The target is a dinitrogenase iron-molybdenum cofactor biosynthesis protein from Thermoproteaceae: MKLTVIVDSENRVTGPGEGEYILIYEVNGDAVGLIGKEPNPALQAEMHRGLYALRRVKELGADSLIVSEIGRPGFNLAKSLNLKVYIVPEGVSADDAVKMVISGKVNVANAPTHEHGHHEHGLEFR

The starting binder is a 123-residue nanobody: QVQLVESGGGLAKPGGSLRLSCVATGTLSNIIQMGWYRQAPGKDRELVAEIFNTGSTRYADSVKGRFTISRDDAKNAVYLQMSDLKSEDTAVYYCNIEDVRNSAGGITFYDYWGQGTRVTVSS

In silico complex, binder last:
Amino acid sequence: MKLTVIVDSENRVTGPGEGEYILIYEVNGDAVGLIGKEPNPALQAEMHRGLYALRRVKELGADSLIVSEIGRPGFNLAKSLNLKVYIVPEGVSADDAVKMVISGKVNVANAPTHEHGHHEHGLEFR
Amino acid sequence: QVQLVESGGGLAKPGGSLRLSCVATGTLSNIIQMGWYRQAPGKDRELVAEIFNTGSTRYADSVKGRFTISRDDAKNAVYLQMSDLKSEDTAVYYCNIEDVRNSAGGITFYDYWGQGTRVTVSS
């Protein structure tokens, strides 16, 4: 199972449009390994930043995504991509977030955390 | 135990080209990132380019379109093809590698740095 986490520069969970990196974990039963890391493409987008992150996560072959929040547009895209979303509090370390998910302490999200997507610095372009 | 050996620096004219190479030797597990940084006299070290084991790359704005980073995982090597060189590219260039080791006790990140190779661009 391939599990991704959107994180800040200190490897702490963020929203999909705000984190610096995508971390990629391989999970096999109880075995957990970090197998990859890359820049989050959302950081180069002016609008719909979280959607760029979700598409890249799917391109990486992920089964699951850990973020601190997800809006309606992101949640709908995740559903269409068959991407399981887990919500973990912002600032939790990626390693701890992964442990929370694989131990069953966090269920797959069945609704967005809010109805509207986030926009960088309150500016909207297109 | 890990050593980074840089090569390919030297003197170039404006508009010229150089290719930097860096080869990692020693005990490495999973090199998730390889990159090049540079430091000009009196300035802070800055990222030039980096490449991840997913194939994703990132470049400083000042080098986009002129420099290309690549990696050869079979050789544990990273390369920087520098084209259209400018005087402001004059610096010491440092190779950087991030290696990840997974164990029962957790995940450990290791950063390694080369000693640097000088690039001088002047007419």

The site centres on the target strand running from Gly33 to Pro39, with Glu20, Tyr21 and Tyr25 nearby. It offers exposed backbone, hydrophobic surface at Leu34 and Ile35, and charges at Glu20, Lys37 and Glu38. All three of the nanobody's CDR loops reach it.

Structures and binding outcomes alike are predictions drawn from modelled interfaces, not measurements. Each mutant is compared with the parent sequence, the best design so far. Numbering is sequential along each chain and follows no antibody scheme.

## Mutant 1: Arg58Asn

On this prediction, Arg58Asn in CDR2 would make binding much weaker. Arginine forms a salt bridge with target Glu20, hydrogen-bonds to Tyr21 and lies against Pro39. The short, neutral asparagine only grazes Pro39, so both reach and charge probably matter. Binder Asn30 also loses its hydrogen bond to the backbone of target Ile35.

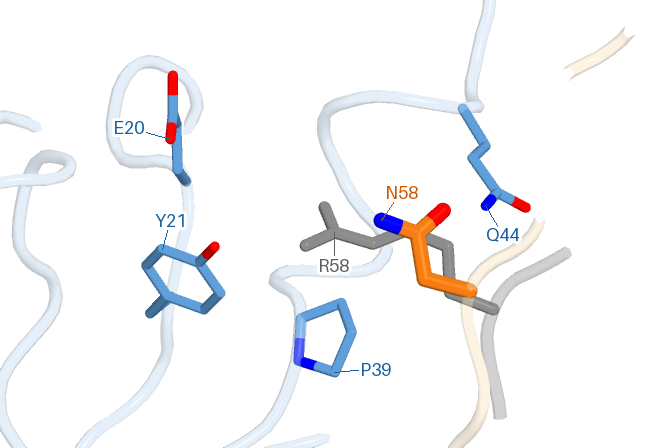
Arg58Asn is shown with the old side chain gray, the new one orange, and target Glu20, Tyr21, Pro39 and Gln44 blue. Throughout, dashed lines are the polar contacts of just the one model drawn; only those that persist from model to model count as bonds in the text.

## Mutant 2: Val100Thr

The predicted effect of Val100Thr in CDR3 is negative. Valine rests on target Leu34, whereas threonine hardly meets it, and the hydrogen bond from binder Asn30 is lost again. The two side chains are similar in size, which suggests that a hydroxyl is a poor substitute for a methyl beside this leucine.

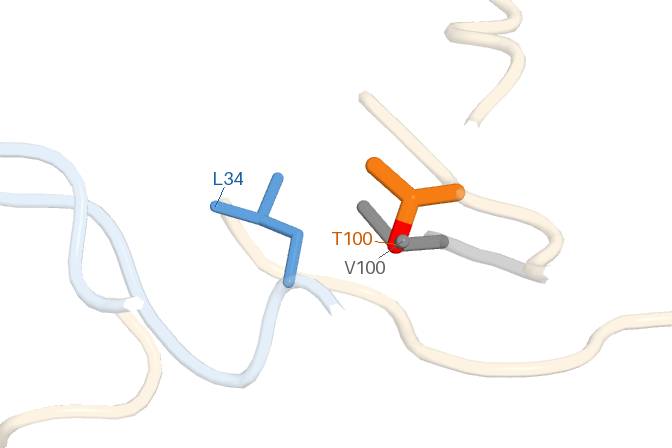
Val100Thr is shown with target Leu34.

## Mutant 3: Val100Phe

Our model suggests that Val100Phe hinders recognition of the target. Phenylalanine keeps the contact with target Leu34 and adds Ile35, but binder Asn30 loses its hydrogen bond to that isoleucine's backbone. The larger ring may gain its contact at the expense of CDR1.

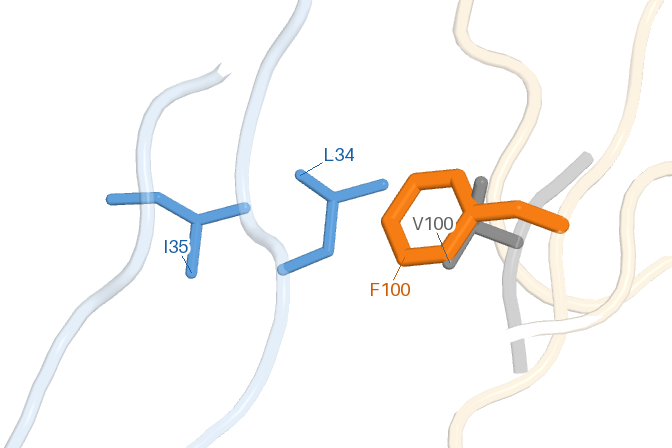
Val100Phe is shown with target Leu34 and Ile35.

## Mutant 4: Asn30Arg/Asn102Asp

Asn30Arg/Asn102Asp leaves the nanobody a weaker predicted binder. In CDR1, Arg30 lies against target Ile35 and moves the backbone hydrogen bond from Ile35 to Leu34. In CDR3, Asp102 gives up asparagine's contact with target Gly33 and its bond to the Leu34 backbone, perhaps because a carboxylate cannot donate a hydrogen bond. Binder Phe109 gains contact with target Asn11. Neither change can be blamed individually.

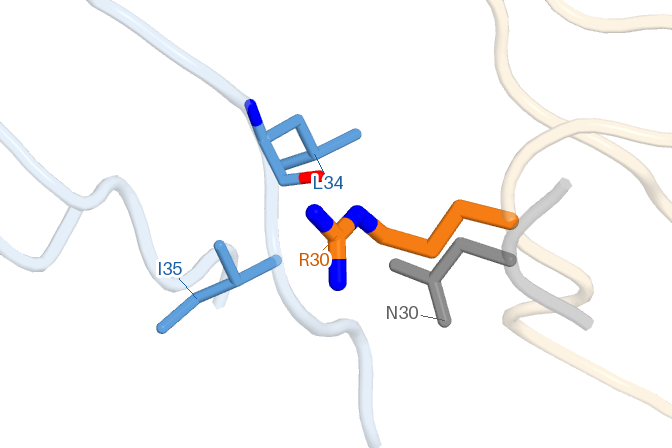
Asn30Arg is shown with target Leu34 and Ile35.

## Mutant 5: Ile32Val/Phe52Tyr

On this prediction, Ile32Val/Phe52Tyr would make binding stronger. Val32 in CDR1 still meets target Lys37, while Tyr52 in CDR2 covers target Lys37, Glu38 and Pro39 but no longer Tyr21. The gains appear in CDR3: Ile107 contacts target Asp95 and hydrogen-bonds to it through its own backbone, and binder Phe109 reaches target Asn11. The pair may let the nanobody settle differently. This mutant becomes the parent sequence.

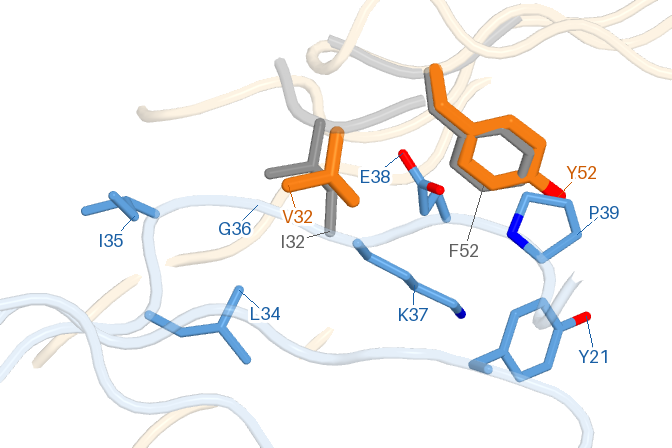
Ile32Val/Phe52Tyr is shown with target Tyr21 and Leu34 through Pro39.

## Mutant 6: Asn53Ser/Arg58Asn

The computed effect of Asn53Ser/Arg58Asn in CDR2 is strongly negative. Ser53 loses asparagine's hydrogen bond to the backbone of target Ile35, plausibly for lack of reach. Arg58 only brushes target Tyr21 and Pro39 in this parent, and Asn58 makes no lasting contact. Binder Asn30 also loses its hydrogen bond, and binder Thr54 its packing against target Glu38, suggesting a wider loosening.

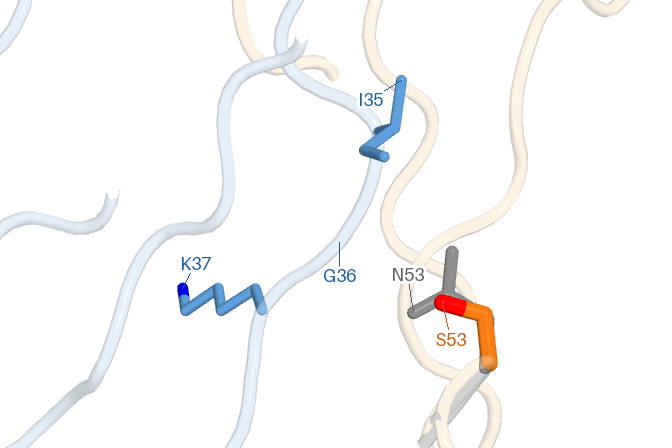
Asn53Ser is shown with target Ile35, Gly36 and Lys37.

## Mutant 7: Arg58Phe

Our model suggests that Arg58Phe greatly hinders recognition. Arginine's light touch on target Tyr21 and Pro39 disappears, and the ring finds no stable partner. So small a contact loss does not explain the result, although removing a positive charge near acidic target residues may contribute.

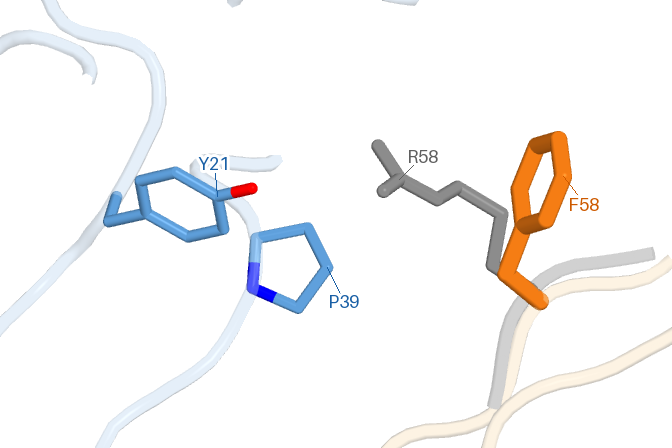
Arg58Phe is shown with target Tyr21 and Pro39.

## Mutant 8: Glu98Tyr/Val100Asn

Glu98Tyr/Val100Asn in CDR3 is expected to leave a far weaker binder. In the parent sequence, Glu98 forms a salt bridge with target Lys37, and Val100 sits on target Leu34. The mutant cannot be placed reliably, so its contacts are unknown. Losing a complementary charge and a hydrophobic side chain together is a plausible cause.

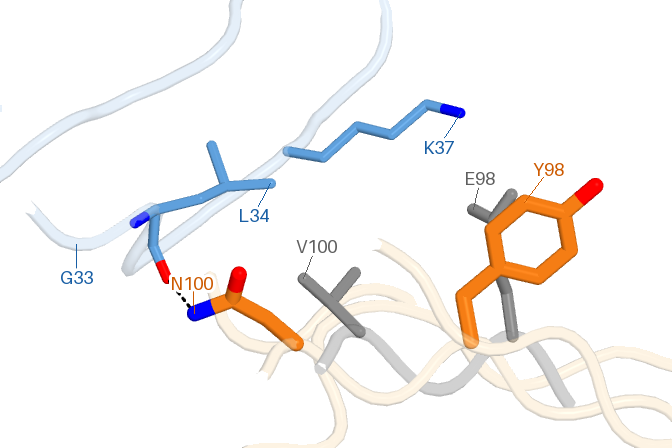
Glu98Tyr/Val100Asn is shown with target Gly33, Leu34 and Lys37.

## Mutant 9: Asn30Leu

As modelled, Asn30Leu would strengthen binding. Asparagine's hydrogen bond to the backbone of target Ile35 gives way to leucine packing against the same residue. That bond drops out in several earlier mutants and may be worth less than burying nonpolar surface here. Leu30 is carried forward in the parent sequence.

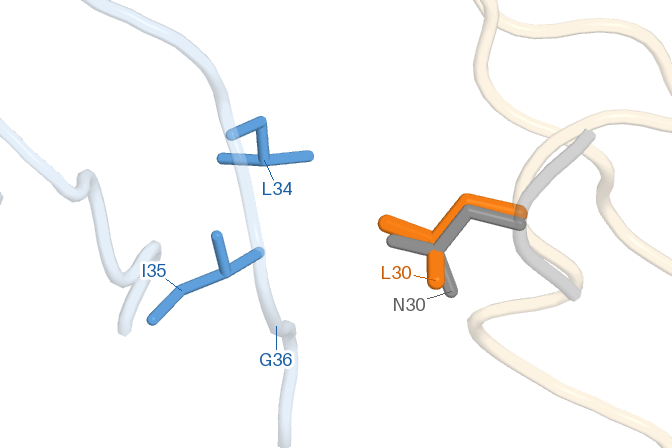
Asn30Leu is shown with target Leu34, Ile35 and Gly36.

## Mutant 10: Val32Ile/Tyr52Phe

The predicted effect of Val32Ile/Tyr52Phe, which restores two starting residues, is negative. Both positions keep their target partners, including Tyr21, which binder Tyr52 also reaches in this parent. Elsewhere, binder Asn53 loses a hydrogen bond to the backbone of target Lys37 and Phe109 leaves target Asn11, although Arg58 gains contact with target Pro39. This supports an indirect benefit from Val32 and Tyr52 as a pair, without separating them.

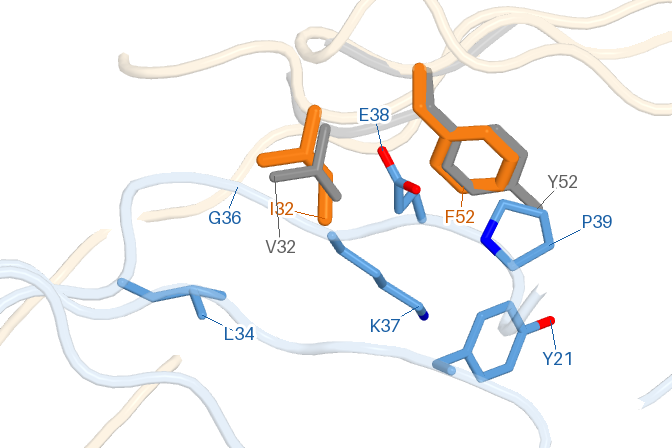
Val32Ile/Tyr52Phe is shown with target Tyr21, Leu34 and Gly36 through Pro39.

## Mutant 11: Val100Glu

Our model suggests that Val100Glu impairs recognition. Glutamate still lies against target Leu34, but binder Asn102 loses its hold on target Gly33 and the Leu34 backbone. New contacts from binder Arg58 to target Pro39 and from Phe109 to target Lys37 do not compensate. A charge beside the leucine may unsettle this part of CDR3.

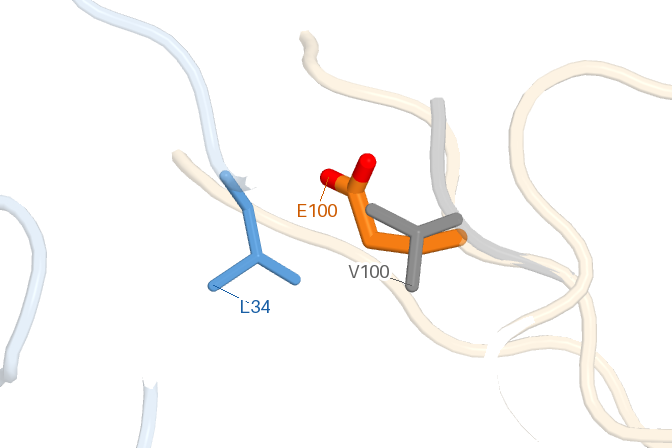
Val100Glu is shown with target Leu34.

## Mutant 12: Asn53Val/Gly105Glu

Asn53Val/Gly105Glu leaves a weaker binder in the model. Asn53 hydrogen-bonds to the target backbone at Ile35 and Lys37, whereas valine has no polar group and only skims the strand. In CDR3, Glu105 loses glycine's faint contact with target Lys99. The missing hydrogen bonds offer an explanation, but neither change is tested alone.

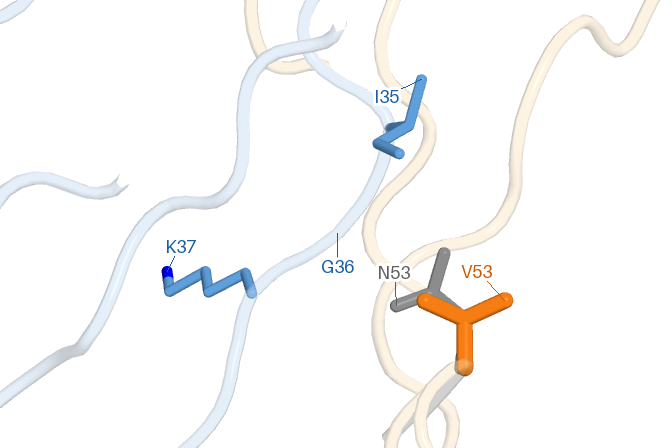
Asn53Val is shown with target Ile35, Gly36 and Lys37.

## Mutant 13: Asn53Pro/Ser56Thr

On this prediction, Asn53Pro/Ser56Thr would make binding much weaker. The parent sequence has Asn53 bonded to the target backbone and Ser56 against target Glu38, while the mutant yields no trustworthy arrangement to compare. Proline removes the amide and restricts the backbone, and threonine adds a branch, so either could distort CDR2.

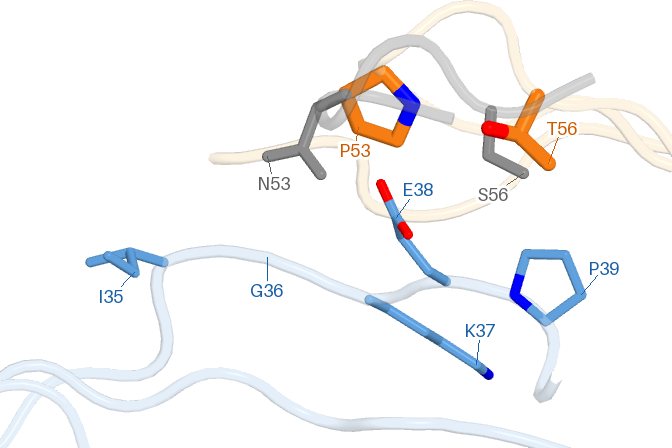
Asn53Pro/Ser56Thr is shown with target Ile35 through Pro39.

## Mutant 14: Glu98Asp/Asn102Met

The modelled effect of Glu98Asp/Asn102Met is strongly negative. Asp98 preserves the salt bridge with target Lys37. Met102 loses target Gly33 and the Leu34 backbone bond, and merely grazes target Val32. That loss may loosen CDR3, though the shorter acid could also carry a cost.

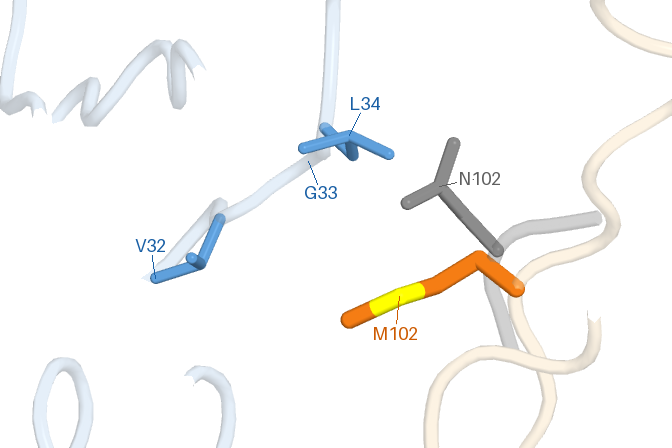
Asn102Met is shown with target Val32, Gly33 and Leu34.

## Mutant 15: Gln33Met/Gly105Arg

Our model suggests that Gln33Met/Gly105Arg enhances recognition. Position 33 in CDR1 has no lasting target contact before or after, and Arg105, like glycine, only brushes target Lys99. Binder Arg58 gains packing against target Pro39, but contacts at the changed positions do not explain the improvement. Both changes enter the parent sequence.

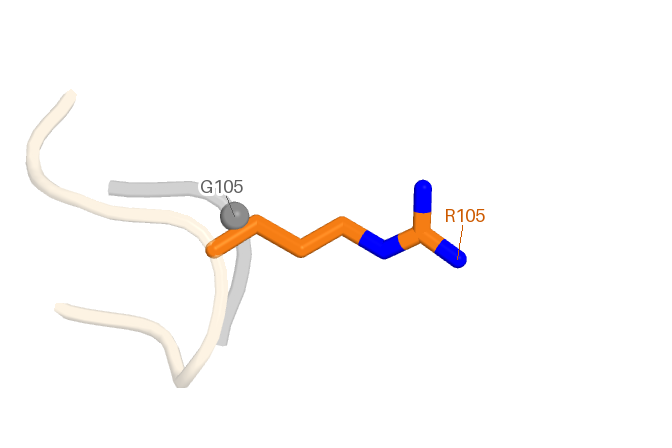
Gly105Arg is shown with no target residue near enough to draw.

## Mutant 16: Arg58Phe

In this parent sequence, Arg58Phe leaves a weaker predicted binder. Arginine here forms a salt bridge with target Glu20 and rests on Pro39. Phenylalanine loses both and scarcely reaches target Gln44, while binder Tyr52 loses target Tyr21. An aromatic ring appears unable to replace the long, charged side chain.

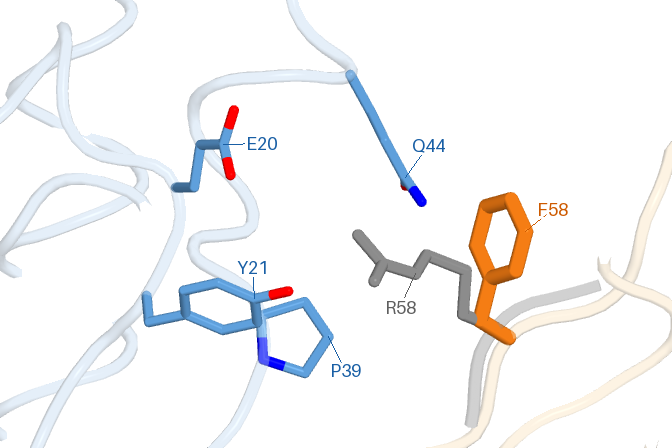
Arg58Phe is shown with target Glu20, Tyr21, Pro39 and Gln44.

## Mutant 17: Asn102Tyr

On this prediction, Asn102Tyr would weaken binding. Tyrosine keeps contact with target Gly33 but loses the hydrogen bond to the Leu34 backbone, and binder Arg58 slips off target Pro39. As a single change, it suggests that the small amide at 102 supplies something packing alone cannot.

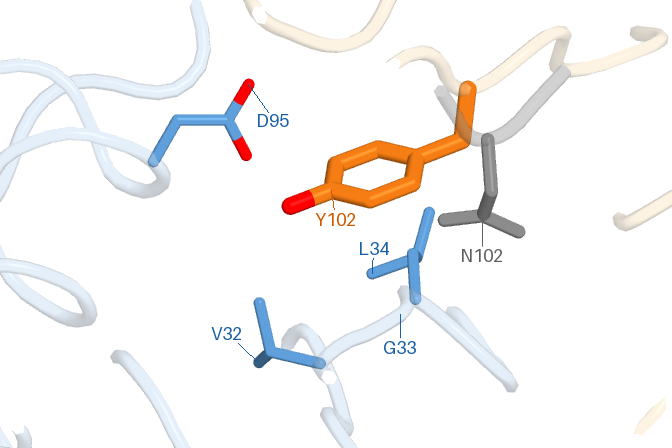
Asn102Tyr is shown with target Val32, Gly33, Leu34 and Asp95.

## What this target wants

The best design is mutant 15, which carries Asn30Leu/Ile32Val/Gln33Met/Phe52Tyr/Gly105Arg. Its interface is confidently modelled, and it is predicted to bind far better than the starting nanobody.

Its sequence is: QVQLVESGGGLAKPGGSLRLSCVATGTLSLIVMMGWYRQAPGKDRELVAEIYNTGSTRYADSVKGRFTISRDDAKNAVYLQMSDLKSEDTAVYYCNIEDVRNSARGITFYDYWGQGTRVTVSS

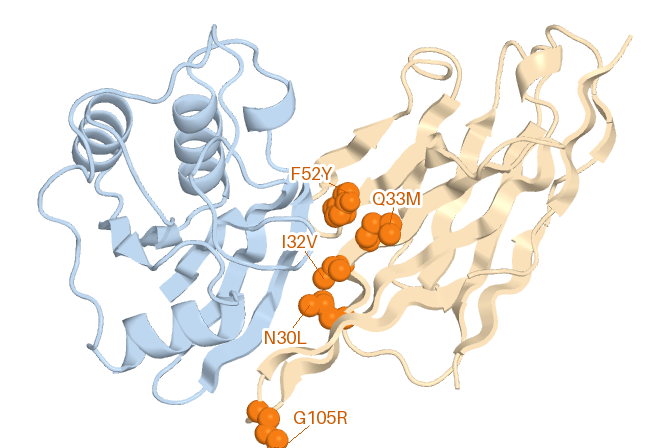
The whole complex is shown with the target pale blue, the binder pale orange, and side chains that differ from the start as orange spheres.

The predictions favor a binder that holds the target strand's backbone with small amides: Asn53 at target Ile35 and Lys37, and Asn102 at target Leu34. They favor moderately sized aliphatic side chains alongside, with Leu30 on target Ile35 and Val100 on target Leu34, supported by binder Ile107 and Phe109. Complementary charges complete the interface, Arg58 facing target Glu20 and Glu98 facing target Lys37, although position 98 is never changed alone.

Binder Val32 and Tyr52, both lying over target Lys37, are favored as a pair, as are Met33 and Arg105 for less clear reasons. The predictions argue against polar, charged or bulky residues at binder position 100, against removing the arginine at 58, and against replacing either backbone-binding asparagine, though the evidence at 53 comes only from double mutants.